Student: How does a binder grip a site where exposed backbone groups and hydrophobic patches lie among both acidic and basic side chains? The target is a probable bacterial nicotinate-nucleotide adenylyltransferase.

Its sequence is: MKTGILGGTFNPVHVAHLRIAEEVRDTFALDRVLFIPAASPPHKAMEGEVPFETRCAMVRLATADNHAFAVSDMEGGRPGKSYSVDTIRALKEEYPGDEFFFIIGSDSFLDIGSWYDYEAIFASCNLVVAARPGAEAADLLAALPVAITAQFCYYPAEKRLAHRSGYSVYWLAGVPLDISSRSIRGLARLGRSIRYLVPEAVERYINEQRIYAHDG

The starting 63-residue minibinder is: SISRRTRRIMERFGLKSKEEYRETYRAVMAFFRARYGDNYELYINDLDDEDLIELFLEYFENQ

Co-folded model of the target and the binder:
């Protein structure tokens, strides 16, 4: 199976998350997209008071009506210090024979040479680099560490870096939706409407559970 | 060209060039990678500009 991977804090999941997942699914004819909520964000600014299980529940509600979307809670059992290559290996062990397409932001890709064993990442899966609105299609070659540039062939018409392993890095224009989890949490805290920023089932869940609400 | 996000961060932290921004961004991410590994890089797709500013603030507060 061709399986897309979308990681996120999902605090909460929102329409822009769903749209980029569907854009990648459609563009690459994927069989599914697996949403993987983070167990704990690495620092206080990304850490909400919302538990991992609640964020997973919201993602399940958001994806329930799309048969191509699924949720994995695999991060719930992970140690505090962890590496992307180990996540990729764990997925390949759980779903042997799947071809993975990891959706990552362009900022993350620009620094990929600093990731532990980053060459193994390129040898193990495809990457879909989602560009932010207002950013130009970055030169994917310029983002690569110089030491590994020779391992790739660049196909500009396809917006693709082909790795010698047979996997590729793809550039995808980002979805032009200016929606963020921080903005949604802010609106909810002020008692303002979050309608149409999240799926109806997620909105109902947030309201009923008083997630992000100020009670006072 | 410089994205809106990059421009906001450069203005907030007094960074004078795209090169200075990239150096600072790398230092910020290295600070967090030393503590947590890089797995979180798979999960920061949904950071907005204010989230990223707060990562920079935490980095500078710990220097």
């Amino acid at each position: 199976m061709k399986t897309g991977i979308l990681g996120g804090t999902f605090n909460p999941v929102h329409v822009a998350h769903l749209r980029i997942a569907e854009e990648v699914r459609d563009t690459f004819a994927l069989d599914r997209v697996l949403f993987i909520p983070a167990a704990s964000p690495p620092h206080k600014a990304m850490e909400g008071e919302v538990p991992f299980e609640t964020r997973c529940a919201m993602v399940r509600l958001a994806t329930a009506d799309n048969h191509a979307f699924a949720v994995s809670d695999m991060e719930g059992g992970r140690p505090g210090k962890s590496y992307s290559v180990d996540t990729i290996r764990a997925l390949k062990e759980e779903y042997p024979g799947d071809e993975f397409f990891f959706i990552i932001g362009s900022d993350s890709f620009l620094d990929i040479g600093s990731w532990y064993d980053y060459e193994a990442i390129f040898a193990s899966c495809n990457l879909v680099v989602a560009a932010r609105p207002g950013a130009e299609a970055a030169d994917l070659l310029a983002a690569l560490p110089v030491a590994i540039t020779a391992q790739f062939c660049y196909y500009p018409a396809e917006k693709r870096l082909a790795h010698r392993s047979g996997y590729s890095v793809y550039w995808l224009a980002g979805v032009p939706l200016d929606i963020s989890s921080r903005s949604i949490r802010g609106l909810a805290r002020l008692g303002r409407s979050i309608r149409y920023l999240v799926p109806e089932a997620v909105e109902r869940y947030i309201n009923e559970q008083r997630i992000y609400a100020h009670d006072g | 060209s410089i994205s809106r996000r990059t421009r906001r961060i450069m203005e907030r932290f007094g960074l004078k060039s795209k090169e200075e921004y990239r150096e600072t961004y790398r230092a910020v991410m290295a600070f967090f990678r030393a503590r947590y590994g890089d797995n979180y890089e798979l999960y920061i797709n949904d950071l907005d500009d204010e989230d990223l500013i707060e990562l920079f603030l935490e980095y500078f507060e710990n220097q």

Tutor: It has to cover nonpolar surface while replacing the hydrogen bonds that polar groups lose when water leaves. All structures and binding effects here are computed, with no experiment behind them.

Student: The first round makes S3T/Y25F/L52M in the binder. Tyr25 rests against the target's Asp107 and Asp111, while Ser3 and Leu52 have no lasting partner. Is affinity expected to increase?

Tutor: Yes, an increase is expected, making this the best design so far, on which the next round builds. Phe25 meets target Asp107 and Leu110, Thr3 meets target Arg132 and Ala135, and Met52 reaches target Asp107. Losing the hydroxyl may suit the ring to a leucine neighbour, but any of the substitutions could contribute.

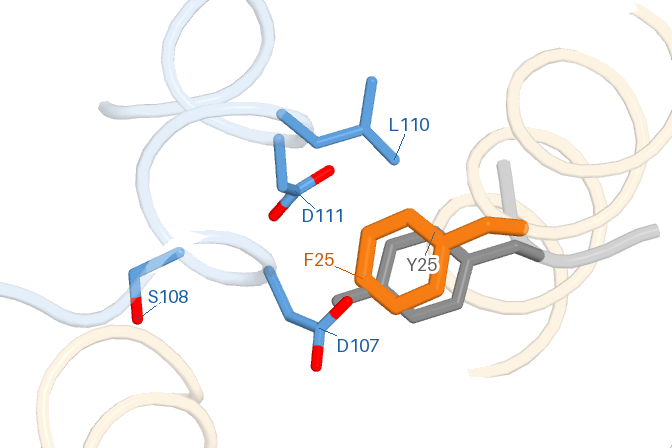
Y25F beside target Asp107, Leu110 and Asp111, with the old side chain gray, the new one orange and target residues blue. Dashes in these pictures mark polar contacts in a single prediction; only those that persist from model to model count as bonds in the text.

Student: Binder Asn45 hydrogen-bonds to target Ser108 and the backbone of Gly7, Ile103 and Gly105. Asp51 pairs with target Arg182, and Leu55 grazes target His43. Is N45L/D51E/L55D predicted to sacrifice binding strength?

Tutor: Yes, a great deal of predicted strength is sacrificed, and the binder docks differently. Leu45 lies against target Leu6, Ile103 and Ile104, while Glu51 and Asp55 engage target Arg182. Leucine's side chain cannot replace asparagine's hydrogen bonds, a plausible cost.

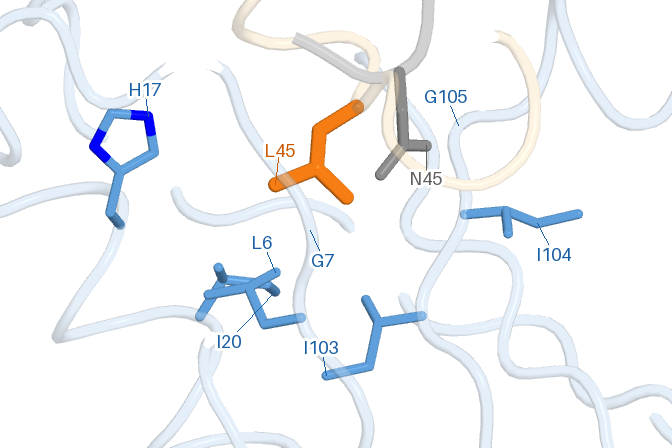
N45L among target Leu6, Gly7, Ile103, Ile104 and Gly105.

Student: Binder Phe25 covers target Asp107 and Leu110, and Asp51 has its salt bridge to target Arg182. Is the interaction likely to be reinforced by F25V/D51G?

Tutor: No, it is likely undermined severely. Both new residues only brush those partners. Valine probably lacks the ring's reach, while glycine removes a charge and may loosen the binder's third helix.

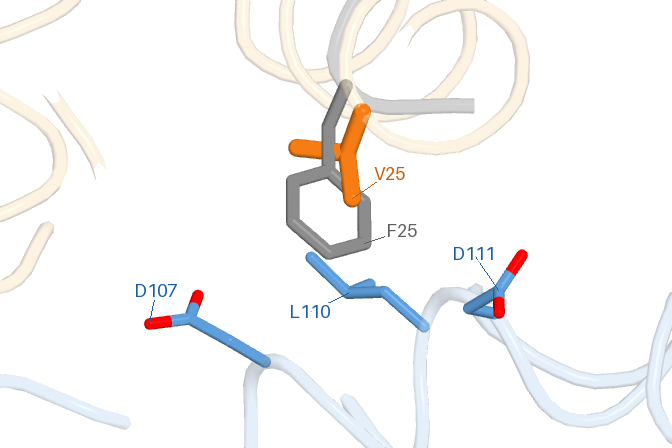
F25V near target Asp107, Leu110 and Asp111.

Student: Binder Arg33 pairs with target Asp111, Tyr36 leans on target Pro42 and His43, and loop residue Asn39 makes only glancing contact. Is the binder improved by R33Q/Y36Q/N39V?

Tutor: It appears not; modelled binding worsens sharply. Gln33 loses the salt bridge, Gln36 keeps only target Pro42, and Val39 finds no steady partner. Removing both a charge and a ring probably weakens the second helix's hold.

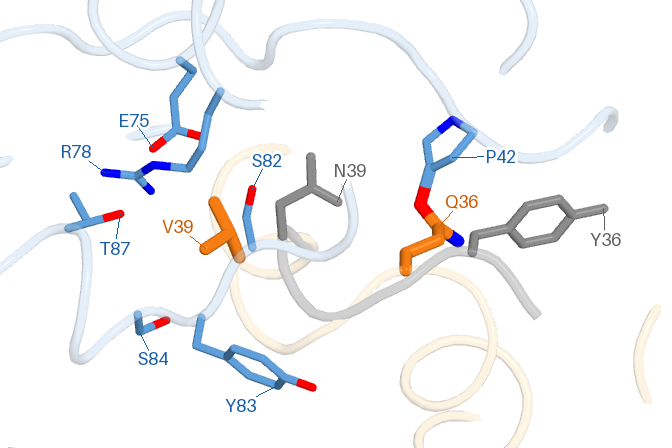
Y36Q and N39V near target Pro42, Ser82 and Tyr83, with the old binder overlaid on the new pose.

Student: F25K/Y36M/E58S replaces the binder rings lying on target Leu110 and Pro42, plus a glutamate hydrogen-bonded to target His43. Would you expect it to destabilise the complex?

Tutor: Yes, the complex is likely much less stable. The binder shifts, Met36 retains target Pro42, and Ser58 scarcely reaches target His43. Lys25 pairs with target Asp107 but also approaches target Arg132, so repulsion and lost aromatic contact may outweigh the new salt bridge.

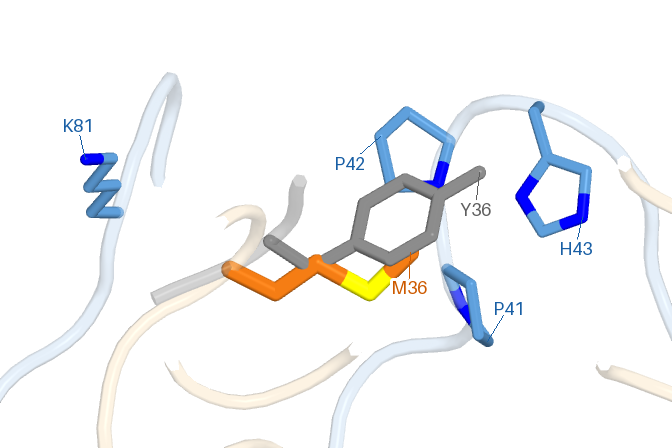
Y36M near target Pro42, His43 and Lys81, with the old binder overlaid on the new pose.

Student: Binder Arg4 pairs with target Asp178, Arg26 hydrogen-bonds to the target backbone at Leu110 and Ala143, and Glu50 touches target Arg182. Is R4Y/R26Q/E50V expected to increase affinity?

Tutor: No; a large decrease is expected. The binder cannot be placed reliably, so its new contacts are unknown. Losing the arginines' long polar reach is one possible cause.

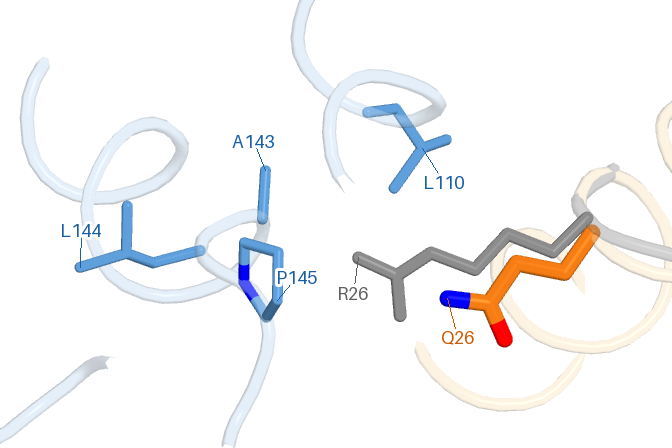
R26Q near target Leu110 and Ala143, with the variant overlaid on the earlier design's pose.

Student: In the binder's loop, Asp46 hydrogen-bonds to target His17 and the backbone of Thr9 and Phe10, while Asn39 is hardly engaged. Glu58 bonds to target His43. Does N39S/D46H/E58N sacrifice predicted strength?

Tutor: Yes, modelled strength is sacrificed, and the binder shifts. His46 lies against target Leu6 and Ile103, Ser39 bonds to target Ser82 and Thr87, and Asn58 only skims target His43. A small carboxylate probably suits those backbone amides better than a histidine ring does.

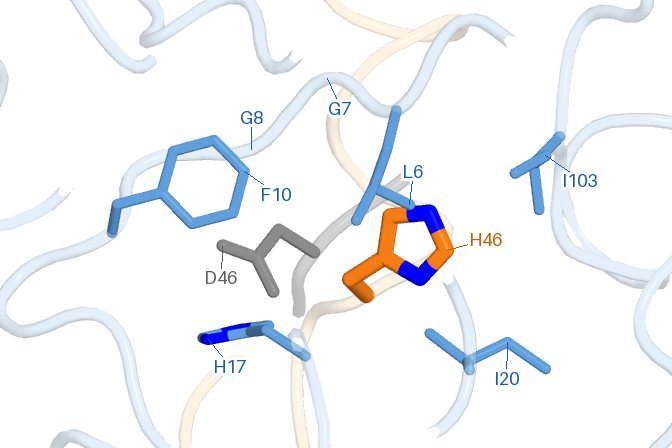
D46H among target Leu6, Phe10, His17 and Ile103.

Student: Binder Lys18 pairs with target Asp139, Leu42 nestles against target Gly7, Ala38 and Glu75, and Met52 touches target Asp107. Is K18H/L42W/M52N likely to reinforce the interaction?

Tutor: No, it is likely undermined badly, and no trustworthy arrangement emerges. Tryptophan may be too bulky for this loop position, although there are no contacts to confirm that.

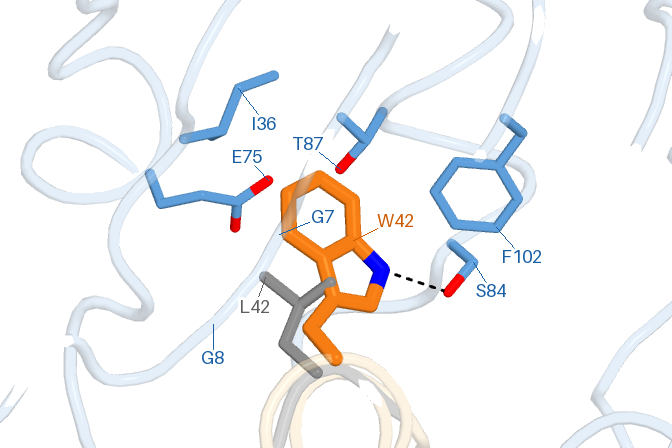
L42W among target Gly7, Glu75, Ser84 and Phe102.

Student: F25Y/Y36N/N39D restores the hydroxyl on the ring beside target Leu110, removes the ring against target Pro42 and His43, and charges the loosely engaged binder position 39. Is the binder improved?

Tutor: It appears not; predicted binding worsens. In a shifted pose, Tyr25 bonds to the target backbone at Asp107, and Asn36 at Pro42. Asp39 bonds to target Ser82 and Thr87 but sits near target Glu75. That repulsion and the lost contact with target Leu110 may outweigh the added hydrogen bonds.

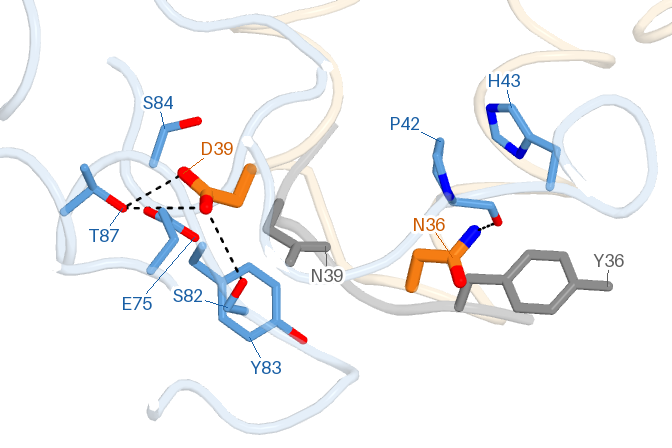
N39D and Y36N near target Pro42, Glu75, Ser82 and Thr87, with the old binder overlaid on the new pose.

Student: Near the binder's N-terminus, Thr3 touches target Arg132 and Ala135, and Arg4 pairs with target Asp178. Would you expect T3L/R4Y to destabilise the complex?

Tutor: Yes, it is likely destabilised greatly. Neither replacement holds a partner, the binder moves, and its Ser1 loses hydrogen bonds to target Gly134 and Glu136. This end may act as a polar anchor.

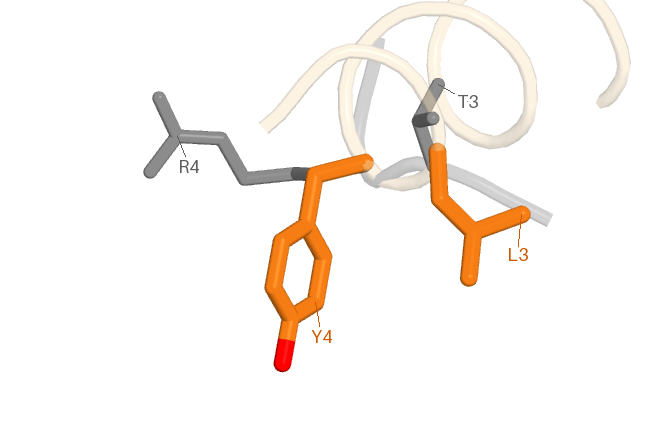
T3L and R4Y, with the old binder overlaid on the new pose and no target residue close enough to draw.

Student: T3I/Y21P replaces that same threonine and binder Tyr21, which hydrogen-bonds to target Asp107. Is affinity expected to rise?

Tutor: No; a steep fall is expected. Neither new residue keeps contact, and the shifted binder again loses its Ser1 bonds. Proline probably disturbs the second helix, and isoleucine may fit poorly where threonine sits.

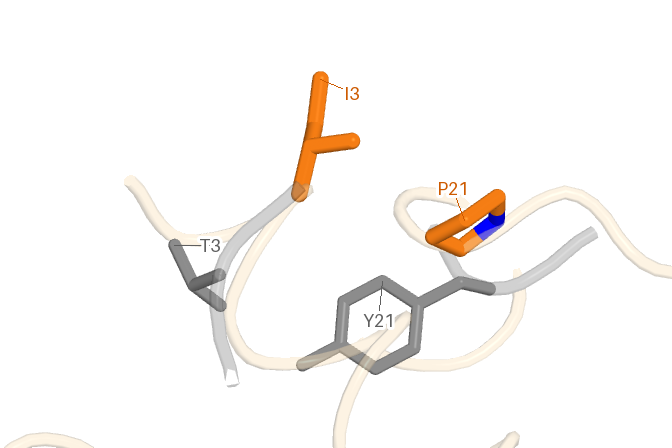
T3I and Y21P, with the old binder overlaid on the new pose and no target residue within drawing range.

Student: Binder Glu41 lies on target Trp115 and hydrogen-bonds to target Ser84 and the Tyr116 backbone. Leu42 touches target Gly7, Ala38 and Glu75, and Asp48 bonds to target Ser180. Does E41L/L42Q/D48G sacrifice modelled strength?

Tutor: Yes, predicted strength drops. Leu41 keeps target Trp115 without the hydrogen bonds, and Gly48 hardly reaches target Ser180. Gln42 gains a bond to target Ser84, apparently too little to replace the carboxylates.

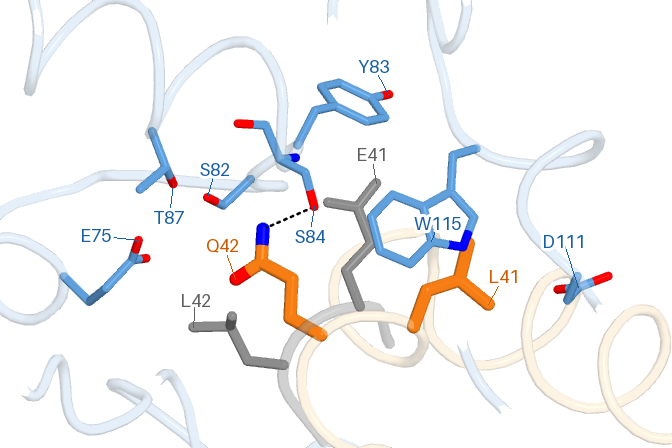
L42Q and E41L near target Glu75, Ser84 and Trp115.

Student: Binder Tyr43 lies among target Thr9, Ala38, Pro42 and their neighbours. Tyr36 touches target Pro42 and His43, and Asp51 pairs with target Arg182. Is Y36T/Y43W/D51A likely to reinforce the interaction?

Tutor: No, it is likely undermined. The binder shifts, with Trp43 now against target Leu6, Ile20 and Ile103, among others. Thr36 keeps target Pro42, and Ala51 meets target Ala45. The new hydrophobic contact may not repay losing the salt bridge and the binder's Ser1 bonds.

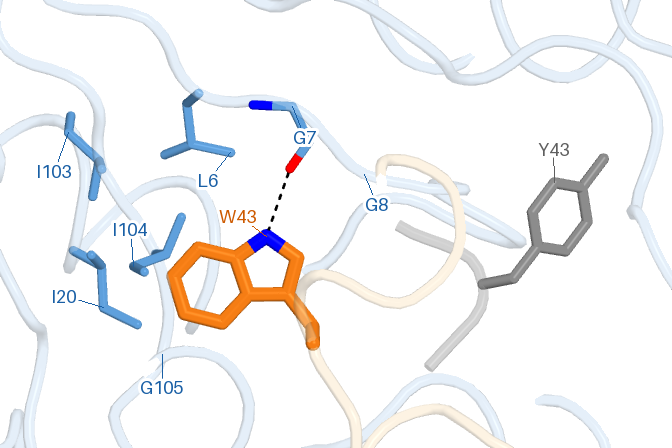
Y43W among target Leu6, Ile20 and Ile103, with the old binder overlaid on the new pose.

Student: Y43E/N45D/D51E replaces that same binder Tyr43, the asparagine bonded to target Gly105 and Ser108, and the aspartate paired with target Arg182. Is the binder improved?

Tutor: It appears so; predicted binding improves, and this becomes the best design so far. Asp45 bonds to the target backbone at Gly105 and Ser108 and to that serine's hydroxyl. Glu43 only grazes target Thr9, and Glu51 rests on target Arg182. Aspartate may suit those hydrogen-bond donors, but with several contacts lost, the gain is only partly explained. D51E also appears in the poor second round, so its own effect is unclear.

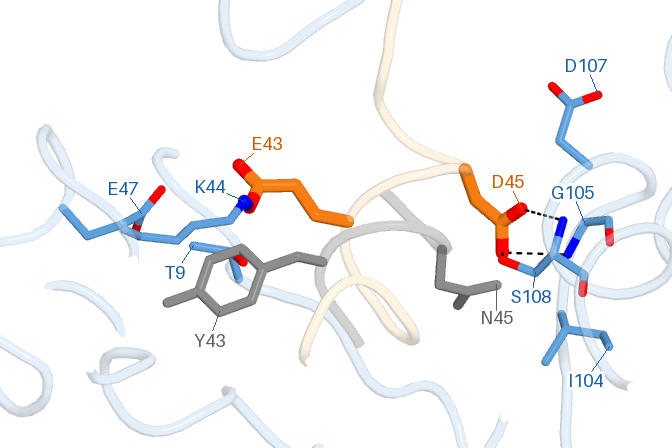
N45D and Y43E near target Thr9, Gly105, Asp107 and Ser108.

Student: In that design, binder Ala34 has no steady partner and Leu42 touches target Gly7 and Gly8. Would you expect A34K/L42G to destabilise the complex?

Tutor: No, the complex is likely stabilised, and both substitutions stay. Lys34 remains unengaged, and Gly42 merely brushes target Ser108 and Trp115. Nearby, binder Asp38 gains contact with target His43, and binder Glu41 with target Tyr83. Glycine may let the loop settle, though direct contacts do not explain the gain.

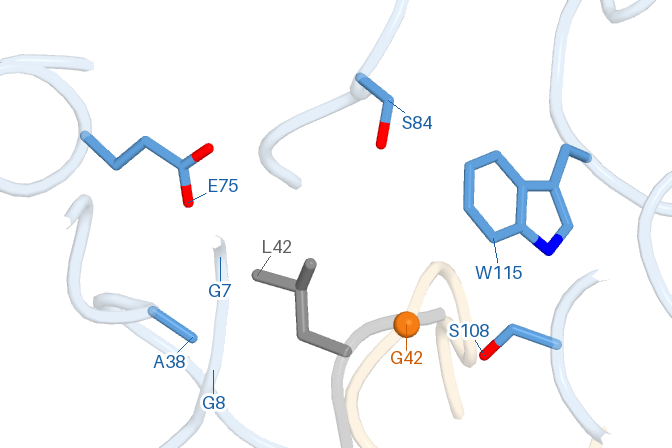
L42G near target Gly7, Gly8, Ser108 and Trp115.

Student: Which design is best overall?

Tutor: The one carrying S3T/Y25F/A34K/L42G/Y43E/N45D/D51E/L52M. It is predicted to bind far better than the start, with a confidently modelled interface.

Its sequence is: SITRRTRRIMERFGLKSKEEYRETFRAVMAFFRKRYGDNYEGEIDDLDDEEMIELFLEYFENQ

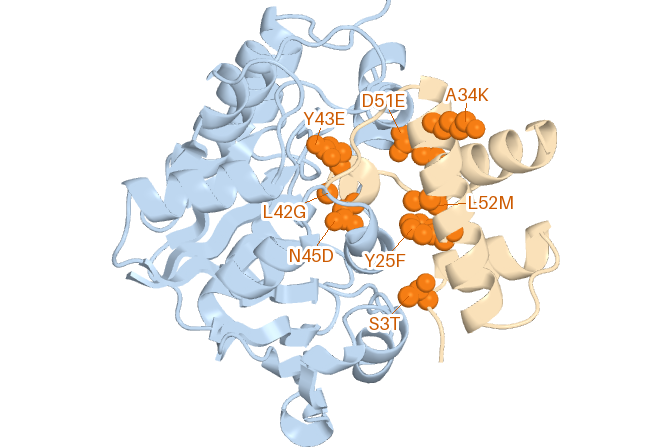
The whole final complex, with the target pale blue, the binder pale orange and side chains that differ from the start as orange spheres.

Student: What does this target want from a binder?

Tutor: The predictions favor an acidic binder loop that accepts hydrogen bonds: Glu41 at target Ser84 and Tyr116, Asp45 at target Gly105 and Ser108, Asp46 at target Thr9 and His17, and Asp48 at target Ser180. Glutamates at binder positions 51, 54 and 58 complement target Arg185, Arg182 and Lys44.

They also favor Phe25 against target Leu110, tyrosine at binder position 36, and small polar residues at binder positions 1 and 3. Basic binder residues complete the interface, with Arg4 at target Asp178, Lys18 at target Asp139, Arg33 at target Asp111, and Arg26 on the target backbone.

Since substitutions come in groups, individual preferences remain inferences. Still, the predictions argue against tryptophan at binder positions 42 and 43, proline in the second helix, charges at positions 25 and 39 that meet their like on the target, and trading the loop's hydrogen-bond acceptors for hydrophobic bulk.